# Substitutions in a nanobody directed at ClpS

The target was the ATP-dependent Clp protease adapter protein ClpS from Rhodobacterales.

Target sequence: MALPLGNTRSMLSNVTLMADRKDNDDNDVGVALDVKPKTKRPPLYKVMILNDDFTPMEFVVMVLERFFGMSHAQSFELMLTVHKKGLAVVGVYSHEIAETKVAQVMDFAQRHQHPLQCTMEKE

Starting nanobody, numbered sequentially along the chain: QVQLVETGGGLVQAGGSLRLSCVASGGTSSIDIMGWFRQAPGKERDFVAGINLGDGTTYYQDSVKGRFTISRDNAKNTVYLQMNSLKPEDTAVYYCKARFKRDSESYVSTYVWGRGTLVTVSS

This is the structural model for those sequences.
């Protein structure tokens, strides 16, 4: 969402500035409070392919190759994971990219008349 | 509990036609796809055709496209498989299968099977 507010050290204390920000150690020196930017990364989202017995395995391999850049061998192995485990994570992306990947896969499956399901969740 | 009952199997000469029916009963609003799988002697069950009960989208294995047609009558909770231009390699026990609607909190699909109906295609 937004960068952390936090702070409040925009006023320089050598120039008699008042600290008006809430900082638990209350800045009493007239120096502007320094607000350090957060170092946390933006949240990431897992994109997942769900097993579906009405979708041919070969179609799952095609999806992995086309939309997730996997080699044929990688795609085959991950398709087997989807089949055995009920799902597999196929990529981790920013929110917007994950939404785009899910939409691309779902549209592709619909156009090719397969009930394959793809979803995302926050990592 | 959803139950599936197949009818329509039998003996037919190559080039002939058969129509299979699958009647669903018991809680049928809980299923979203119905379709057909087949098991030839000594082989695993393979997908044949499916239909989305909501929007009518159909799904086919490549080997039957153009020869088999799946259709539905939602008022009768019935799905049909019209099989034309039958070949000896179509000989199998044909099973109806339904997929339950997925719970939003679950990534695992669940299914129910019918008892099967034998189709024999003589050369």
């Amino acid at each position: 969402m937004a960068l952390p507010l936090g702070n409040t050290r925009s006023m320089l204390s050598n120039v008699t500035l008042m600290a008006d920000r809430k900082d638990n150690d209350d800045n009493d020196v007239g120096v502007a409070l320094d607000v350090k930017p957060k170092t946390k990364r933006p949240p990431l989202y897992k994109v997942m392919i769900l097993n579906d017995d009405f979708t041919p395995m070969e179609f799952v391999v095609m999806v992995l190759e086309r939309f997730f850049g996997m080699s044929h061998a990688q795609s085959f192995e991950l398709m087997l994971t989807v089949h055995k485990k009920g799902l597999a994570v196929v990529g981790v992306y920013s929110h917007e990219i994950a939404e785009t990947k899910v939409a691309q896969v779902m549209d592709f499956a619909q156009r090719h008349q397969h009930p394959l399901q793809c979803t995302m969740e926050k990592e | 509990q959803v139950q599936l009952v197949e009818t329509g199997g039998g003996l037919v000469q190559a080039g002939g036609s058969l129509r299979l029916s699958c009647v669903a009963s018991g809680g049928t609003s809980s299923i979203d796809i119905m379709g057909w799988f087949r098991q030839a002697p000594g082989k695993e069950r393979d997908f044949v055709a499916g239909i989305n009960l909501g929007d009518g989208t159909t799904y086919y294995q490549d080997s039957v496209k153009g020869r088999f047609t799946i259709s539905r009558d939602n008022a009768k909770n019935t799905v049909y498989l019209q099989m034309n231009s039958l070949k000896p390699e179509d000989t199998a026990v044909y099973y109806c299968k339904a997929r339950f609607k997925r719970d939003s909190e679950s990534y695992v699909s669940t299914y129910v099977w019918g008892r099967g109906t034998l189709v024999t295609v003589s050369s």

All structures and changes in binding were computed, and none was checked by experiment.

## Y111R

The Y111R mutant was predicted to bind far less avidly than the starting nanobody, which was the initial baseline. In CDR3, Y111 had lain against target D53 and F54 and hydrogen-bonded to the D53 backbone. Arginine might seem suited to a nearby aspartate, but the mutant could not be placed reliably, suggesting that charge was no substitute for the tyrosine's fit.

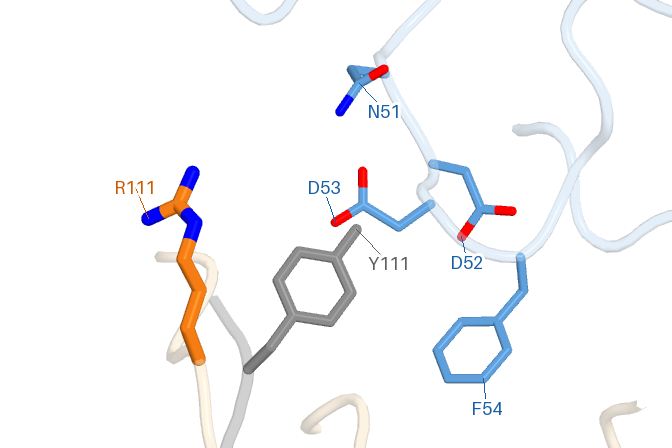
Y111R overlaid on the baseline pose near target D53 and F54, with the old side chain gray, the new one orange and target residues blue. In every panel, a dashed line is a polar contact in that particular model; the discussion ignores those that don't recur across predictions.

## G35S

With G35S, binding was expected to fall sharply from the baseline. G35 in CDR1 had only grazed target F54, and the mutant gave no dependable model of the complex. Glycine may have mattered for the space it left beside that ring.

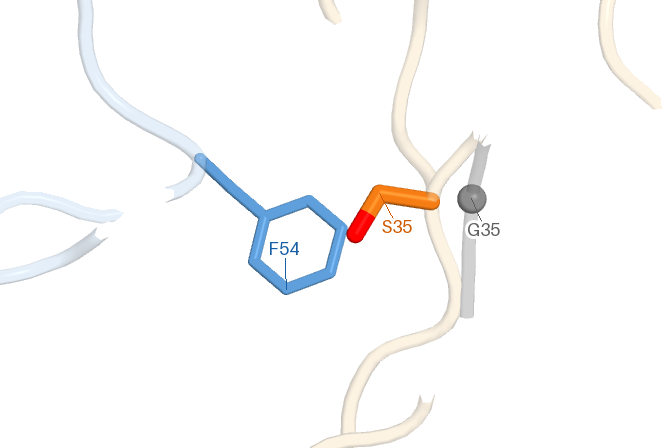
G35S overlaid on the baseline pose, with target F54.

## Y111W

Predicted binding of the Y111W mutant was severely impaired, and its position on ClpS was uncertain. Tryptophan remained aromatic, but it was bulkier and lacked tyrosine's hydroxyl. It probably could not reproduce the combination of packing and backbone hydrogen bonding at target D53.

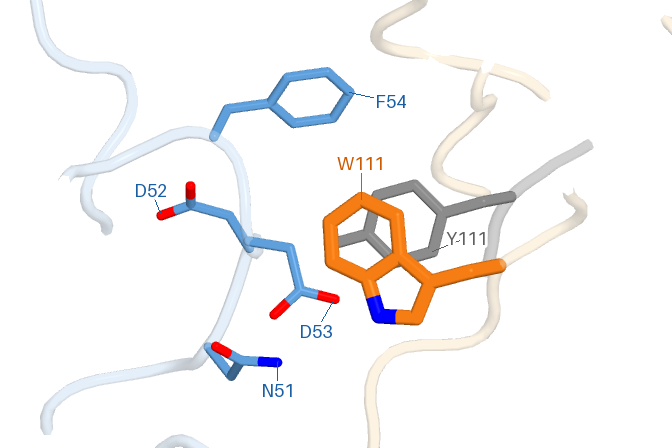
Y111W beside target N51, D52, D53 and F54.

## Y107R

The computed effect of Y107R on binding was unfavorable. Y107 in CDR3 had covered M48, L50, L87, T119 and E121 on the target's strands, with a hydrogen bond to E121. Arginine formed a salt bridge with E121, but packed only against L87 and approached the like charge of target K46. The ion pair apparently did not repay the lost nonpolar contact, even with binder K97 now resting on target D53.

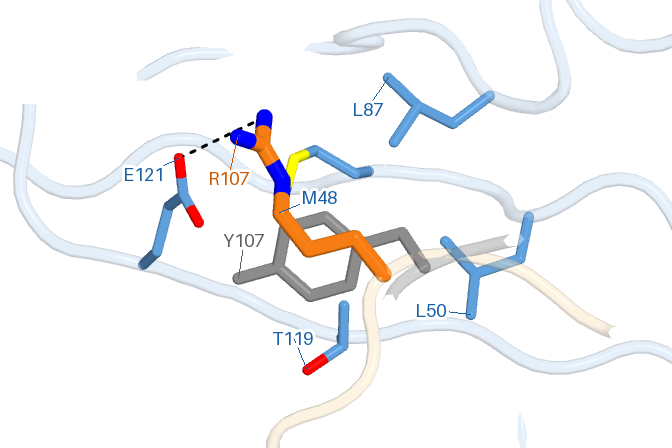
Y107R with target M48, L50, L87, T119 and E121.

## R99M

Built from the unchanged baseline, the R99M mutant was predicted to be much the stronger binder. R99 in CDR3 had formed a salt bridge with target D52 and leaned on target F54, whereas methionine packed against both. A flexible, uncharged side chain may have been less costly to bury beside the phenyl ring.

The pose also shifted. Binder K97 gained packing against target D53, and binder R102 moved its hydrogen bond from target Q117 to the target N51 backbone. Binder Y107 and Y111 stopped packing against target E121 and F54, respectively. The benefit could therefore have arisen partly from this rearrangement. R99M became the baseline.

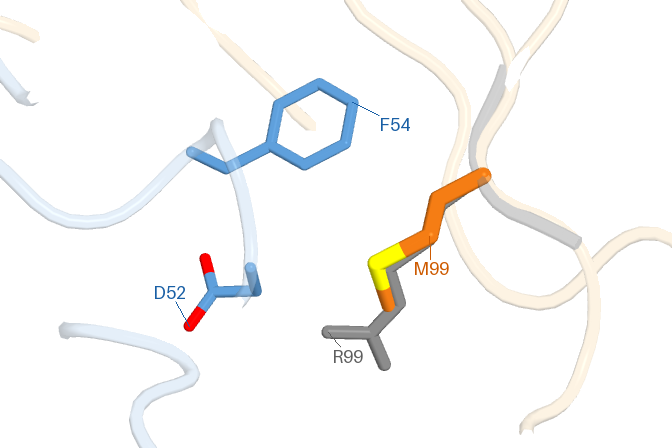
R99M with target D52 and F54, the previous binder overlaid on the new pose.

## Y107F

Relative to the new baseline, Y107F scarcely altered the predicted association. Phenylalanine lost the hydrogen bond to target E121, kept contact with target L50 and T119, and added target M48. The ring thus seemed more important than the hydroxyl. With no clear gain, tyrosine was retained.

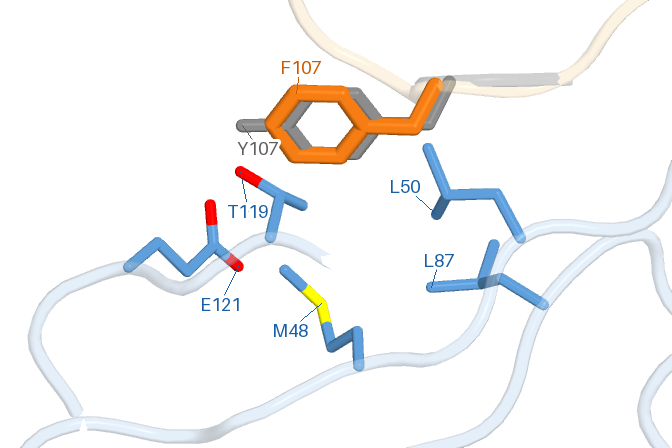
Y107F with target M48, L50, L87, T119 and E121.

## Y111W on the updated baseline

The binder with Y111W was again expected to bind far less avidly than the baseline, and no trustworthy pose emerged. Y111 had still packed against target D53 and bonded to its backbone, although it no longer rested on target F54. This pointed to the fit at D53 as the likely constraint.

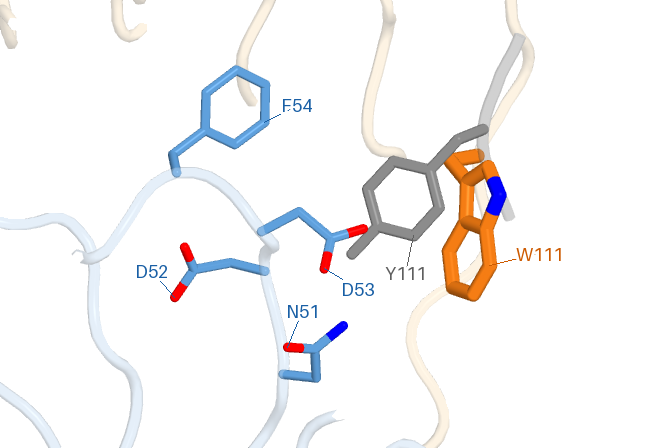
Y111W near target N51, D52, D53 and F54.

## K97L

Binding was expected to decrease with K97L. In the baseline, K97 of CDR3 had lain against target D53 and formed a salt bridge with it. Leucine could not pair with the carboxylate, and the mutant adopted a different pose in which L97 met target V15. Unlike the salt bridge from binder position 99, this one appeared to help hold the nanobody in place.

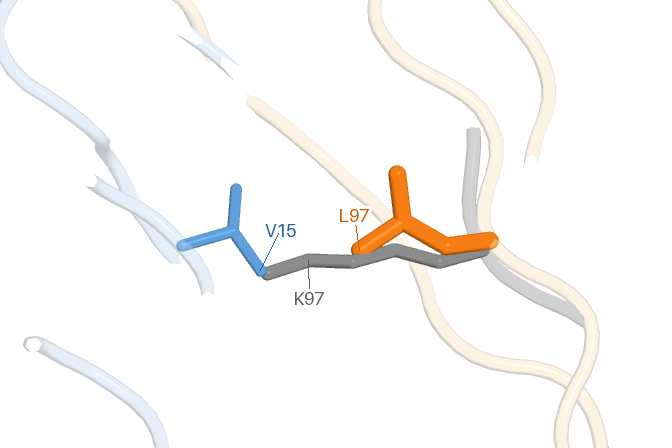
K97L with target V15, the previous binder overlaid on the new pose.

## G35L

In modelled binding, the G35L mutant was greatly impaired. The light contact between glycine and target F54 gave way to another pose, with leucine just brushing target L50. Since both a small polar and a larger nonpolar side chain had fared badly, lack of room was the simplest inference.

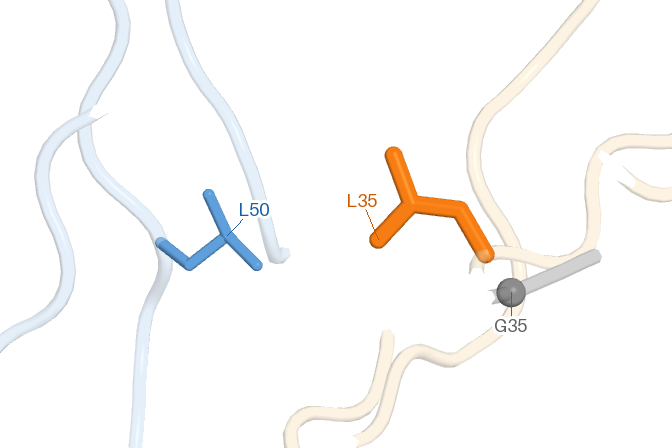
G35L with target L50, the previous binder overlaid on the new pose.

## Y107D

Y107D had a strongly unfavorable predicted effect and left the complex poorly defined. Tyrosine had covered target L50 and T119 and bonded to target E121. Aspartate removed the ring and would have put a negative charge near that glutamate, plausibly a double penalty.

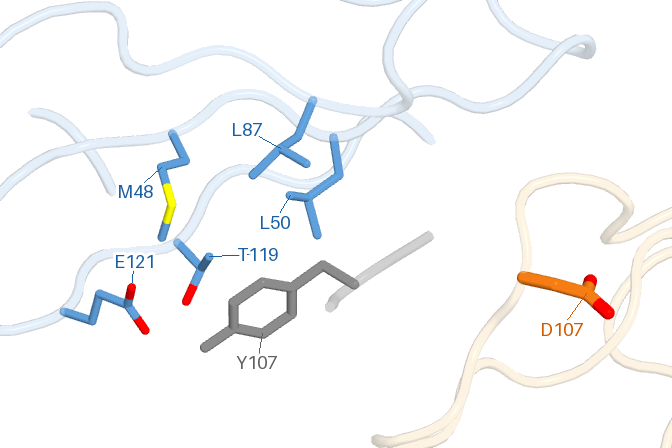
Y107D overlaid on the baseline pose, with target L50, T119 and E121.

## M34T

The M34T mutant was computed to be neither clearly stronger nor weaker than the baseline. M34 in CDR1 had made only marginal contact with target F54, and threonine made no persistent contact, so little seemed to be at stake. The substitution was not kept.

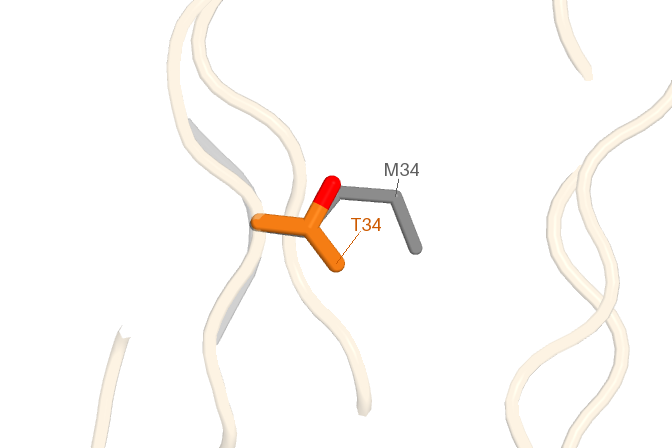
M34T, with no target residue near enough to be drawn.

## R102P

Relative to the baseline, R102P greatly weakened the modelled association. R102 in CDR3 had stretched across target L50 and Q117 and hydrogen-bonded to the target N51 backbone. Proline had neither that reach nor a hydrogen-bond donor, and it might also have distorted the loop, although there was no reliable pose to show this.

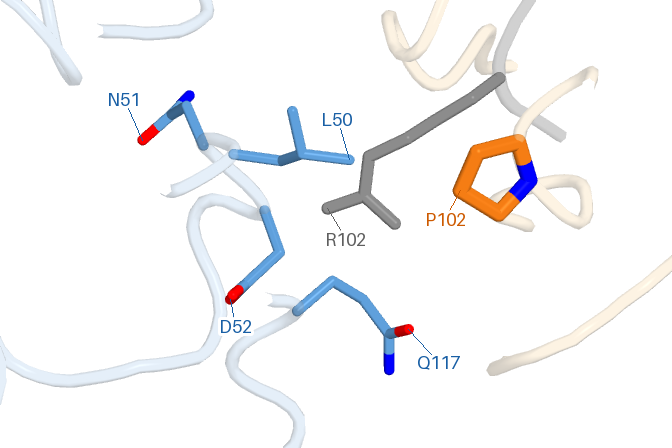
R102P with target L50, N51, D52 and Q117.

## Y107I

The Y107I mutant was predicted to bind far less avidly than the baseline and had no well-defined placement. Hydrophobicity alone appeared insufficient over target L50 and T119. Given that phenylalanine had been tolerated, this surface probably suited a flat ring better than a shorter, branched side chain.

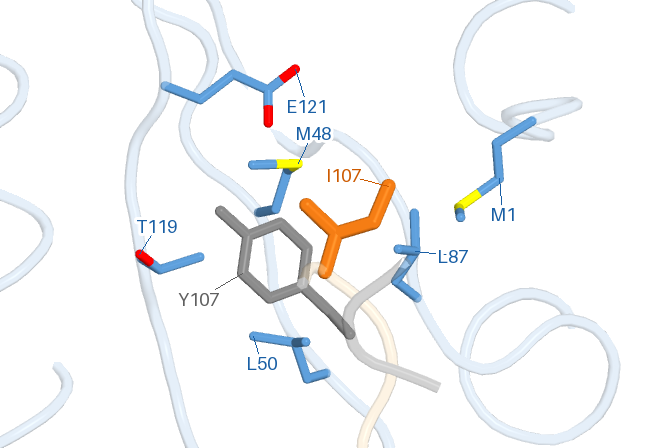
Y107I with target M48, L50, L87, T119 and E121.

## R102G

With R102G, binding was expected to drop steeply, and the pose was again uncertain. Glycine removed the side chain that had reached target L50, N51 and Q117. Flexible glycine and rigid proline had both been costly, which suggested the loss of arginine's contacts as a shared cause, without excluding changes in loop shape.

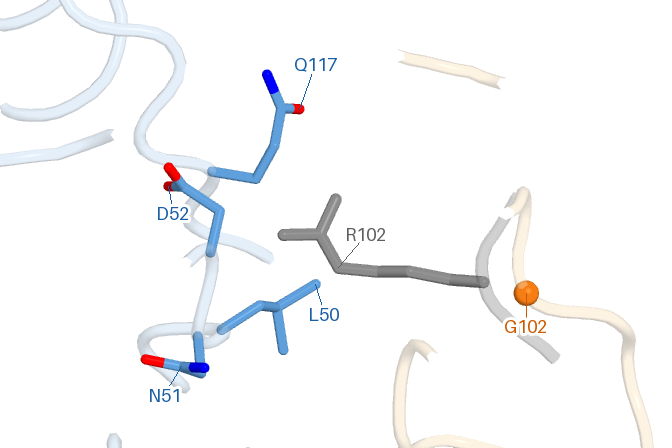
R102G overlaid on the baseline pose, with target L50, N51, D52 and Q117.

## S109A

Predicted binding of the S109A mutant was improved. S109 in CDR3 had made no consistent contact with ClpS, and alanine only skimmed target N51. So small a contact did not explain the gain, though removing a hydroxyl might have eased burial or altered the loop's shape. S109A joined R99M in the baseline.

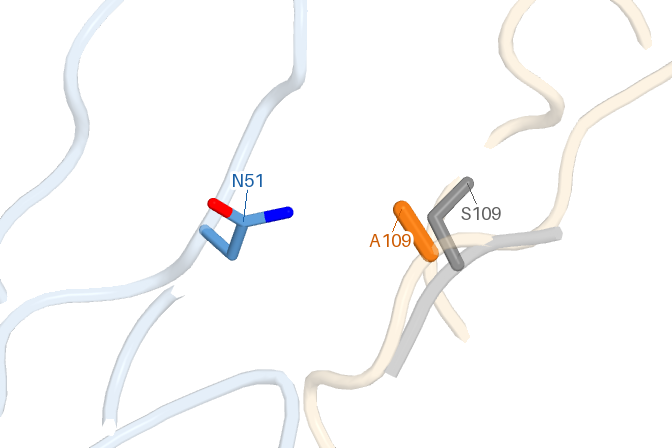
S109A beside target N51.

## I33Y

The computed effect of I33Y was highly unfavorable for binding. Tyrosine at this CDR1 position contacted target F54 and P115, just as isoleucine had, but the pose shifted and binder M99 lost its packing against target D52. The larger side chain may have kept its own contacts by displacing the nanobody.

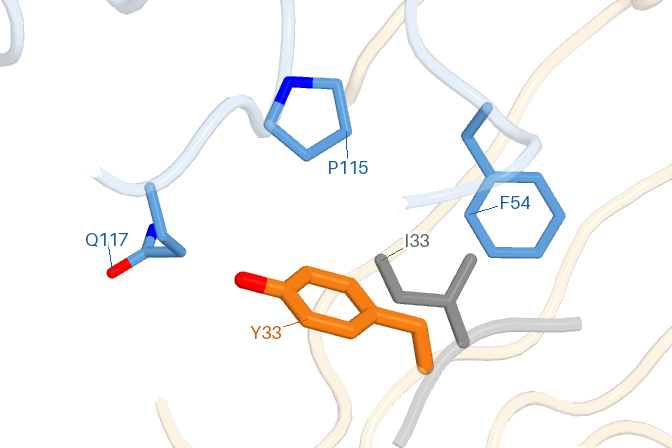
I33Y with target F54, P115 and Q117.

## S106D

The S106D mutant was predicted to bind about as strongly as the baseline from which it was built. S106 in CDR3 had lightly touched target L87. Aspartate made no lasting contact, while binder V108 gained packing against target G86. The position appeared peripheral, and the substitution was not carried forward.

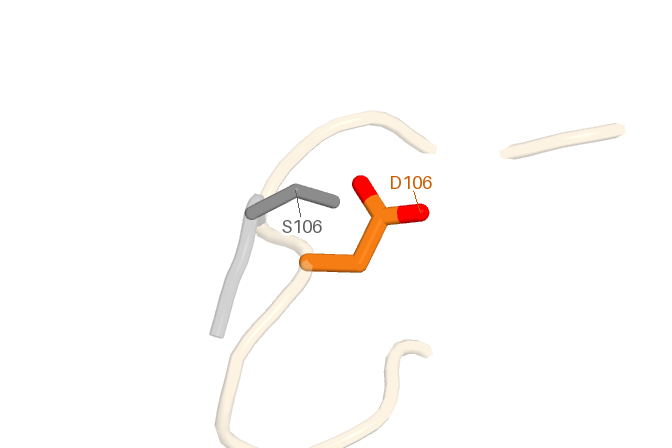
S106D, with no target residue within drawing range.

## The resulting design

The best design overall carried R99M and S109A. It was predicted to bind far better than the starting nanobody, and its interface was modelled with confidence.

Final sequence: QVQLVETGGGLVQAGGSLRLSCVASGGTSSIDIMGWFRQAPGKERDFVAGINLGDGTTYYQDSVKGRFTISRDNAKNTVYLQMNSLKPEDTAVYYCKAMFKRDSESYVATYVWGRGTLVTVSS

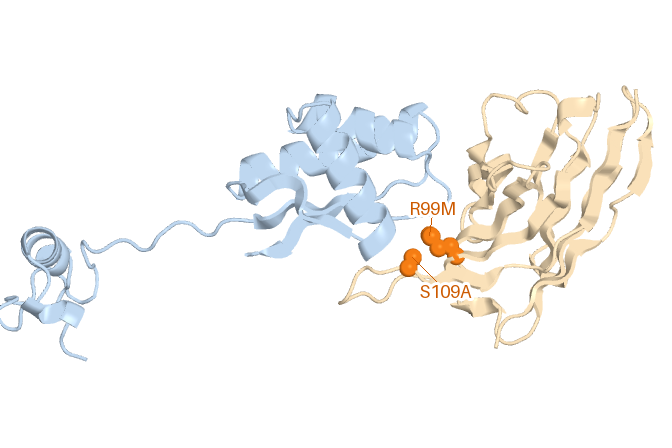
The whole complex, with ClpS pale blue, the nanobody pale orange and its substituted side chains M99 and A109 as orange spheres.

## What ClpS asks of a binder

The predictions favored a largely nonpolar surround for target F54, supplied by binder I33, K97 and M99 and the framework residues F37 and F47. Nearby, Y59 of CDR2 covered target Q113, H114 and P115, although it and the two phenylalanines were never varied. Added bulk was disfavored at binder positions 33 and 35, where isoleucine and glycine did best.

The target's neighboring aspartates called for different partners. D53 was best served by a salt bridge from binder K97 and a backbone hydrogen bond from binder Y111, which neither arginine nor tryptophan could replace. Beside D52, methionine at binder position 99 was preferred to a charge-matched arginine.

Toward the target's strands, the predictions favored arginine at binder position 102, reaching target L50 and the N51 backbone, and tyrosine or phenylalanine at binder position 107. Alanine was preferred to serine at binder position 109, while positions 34 and 106 each tolerated the one substitution tried. The changes to avoid, as modelled, were crowding target F54, removing the binder's K97, R102 or Y111, and exchanging its ring at 107 for a charged or branched aliphatic side chain.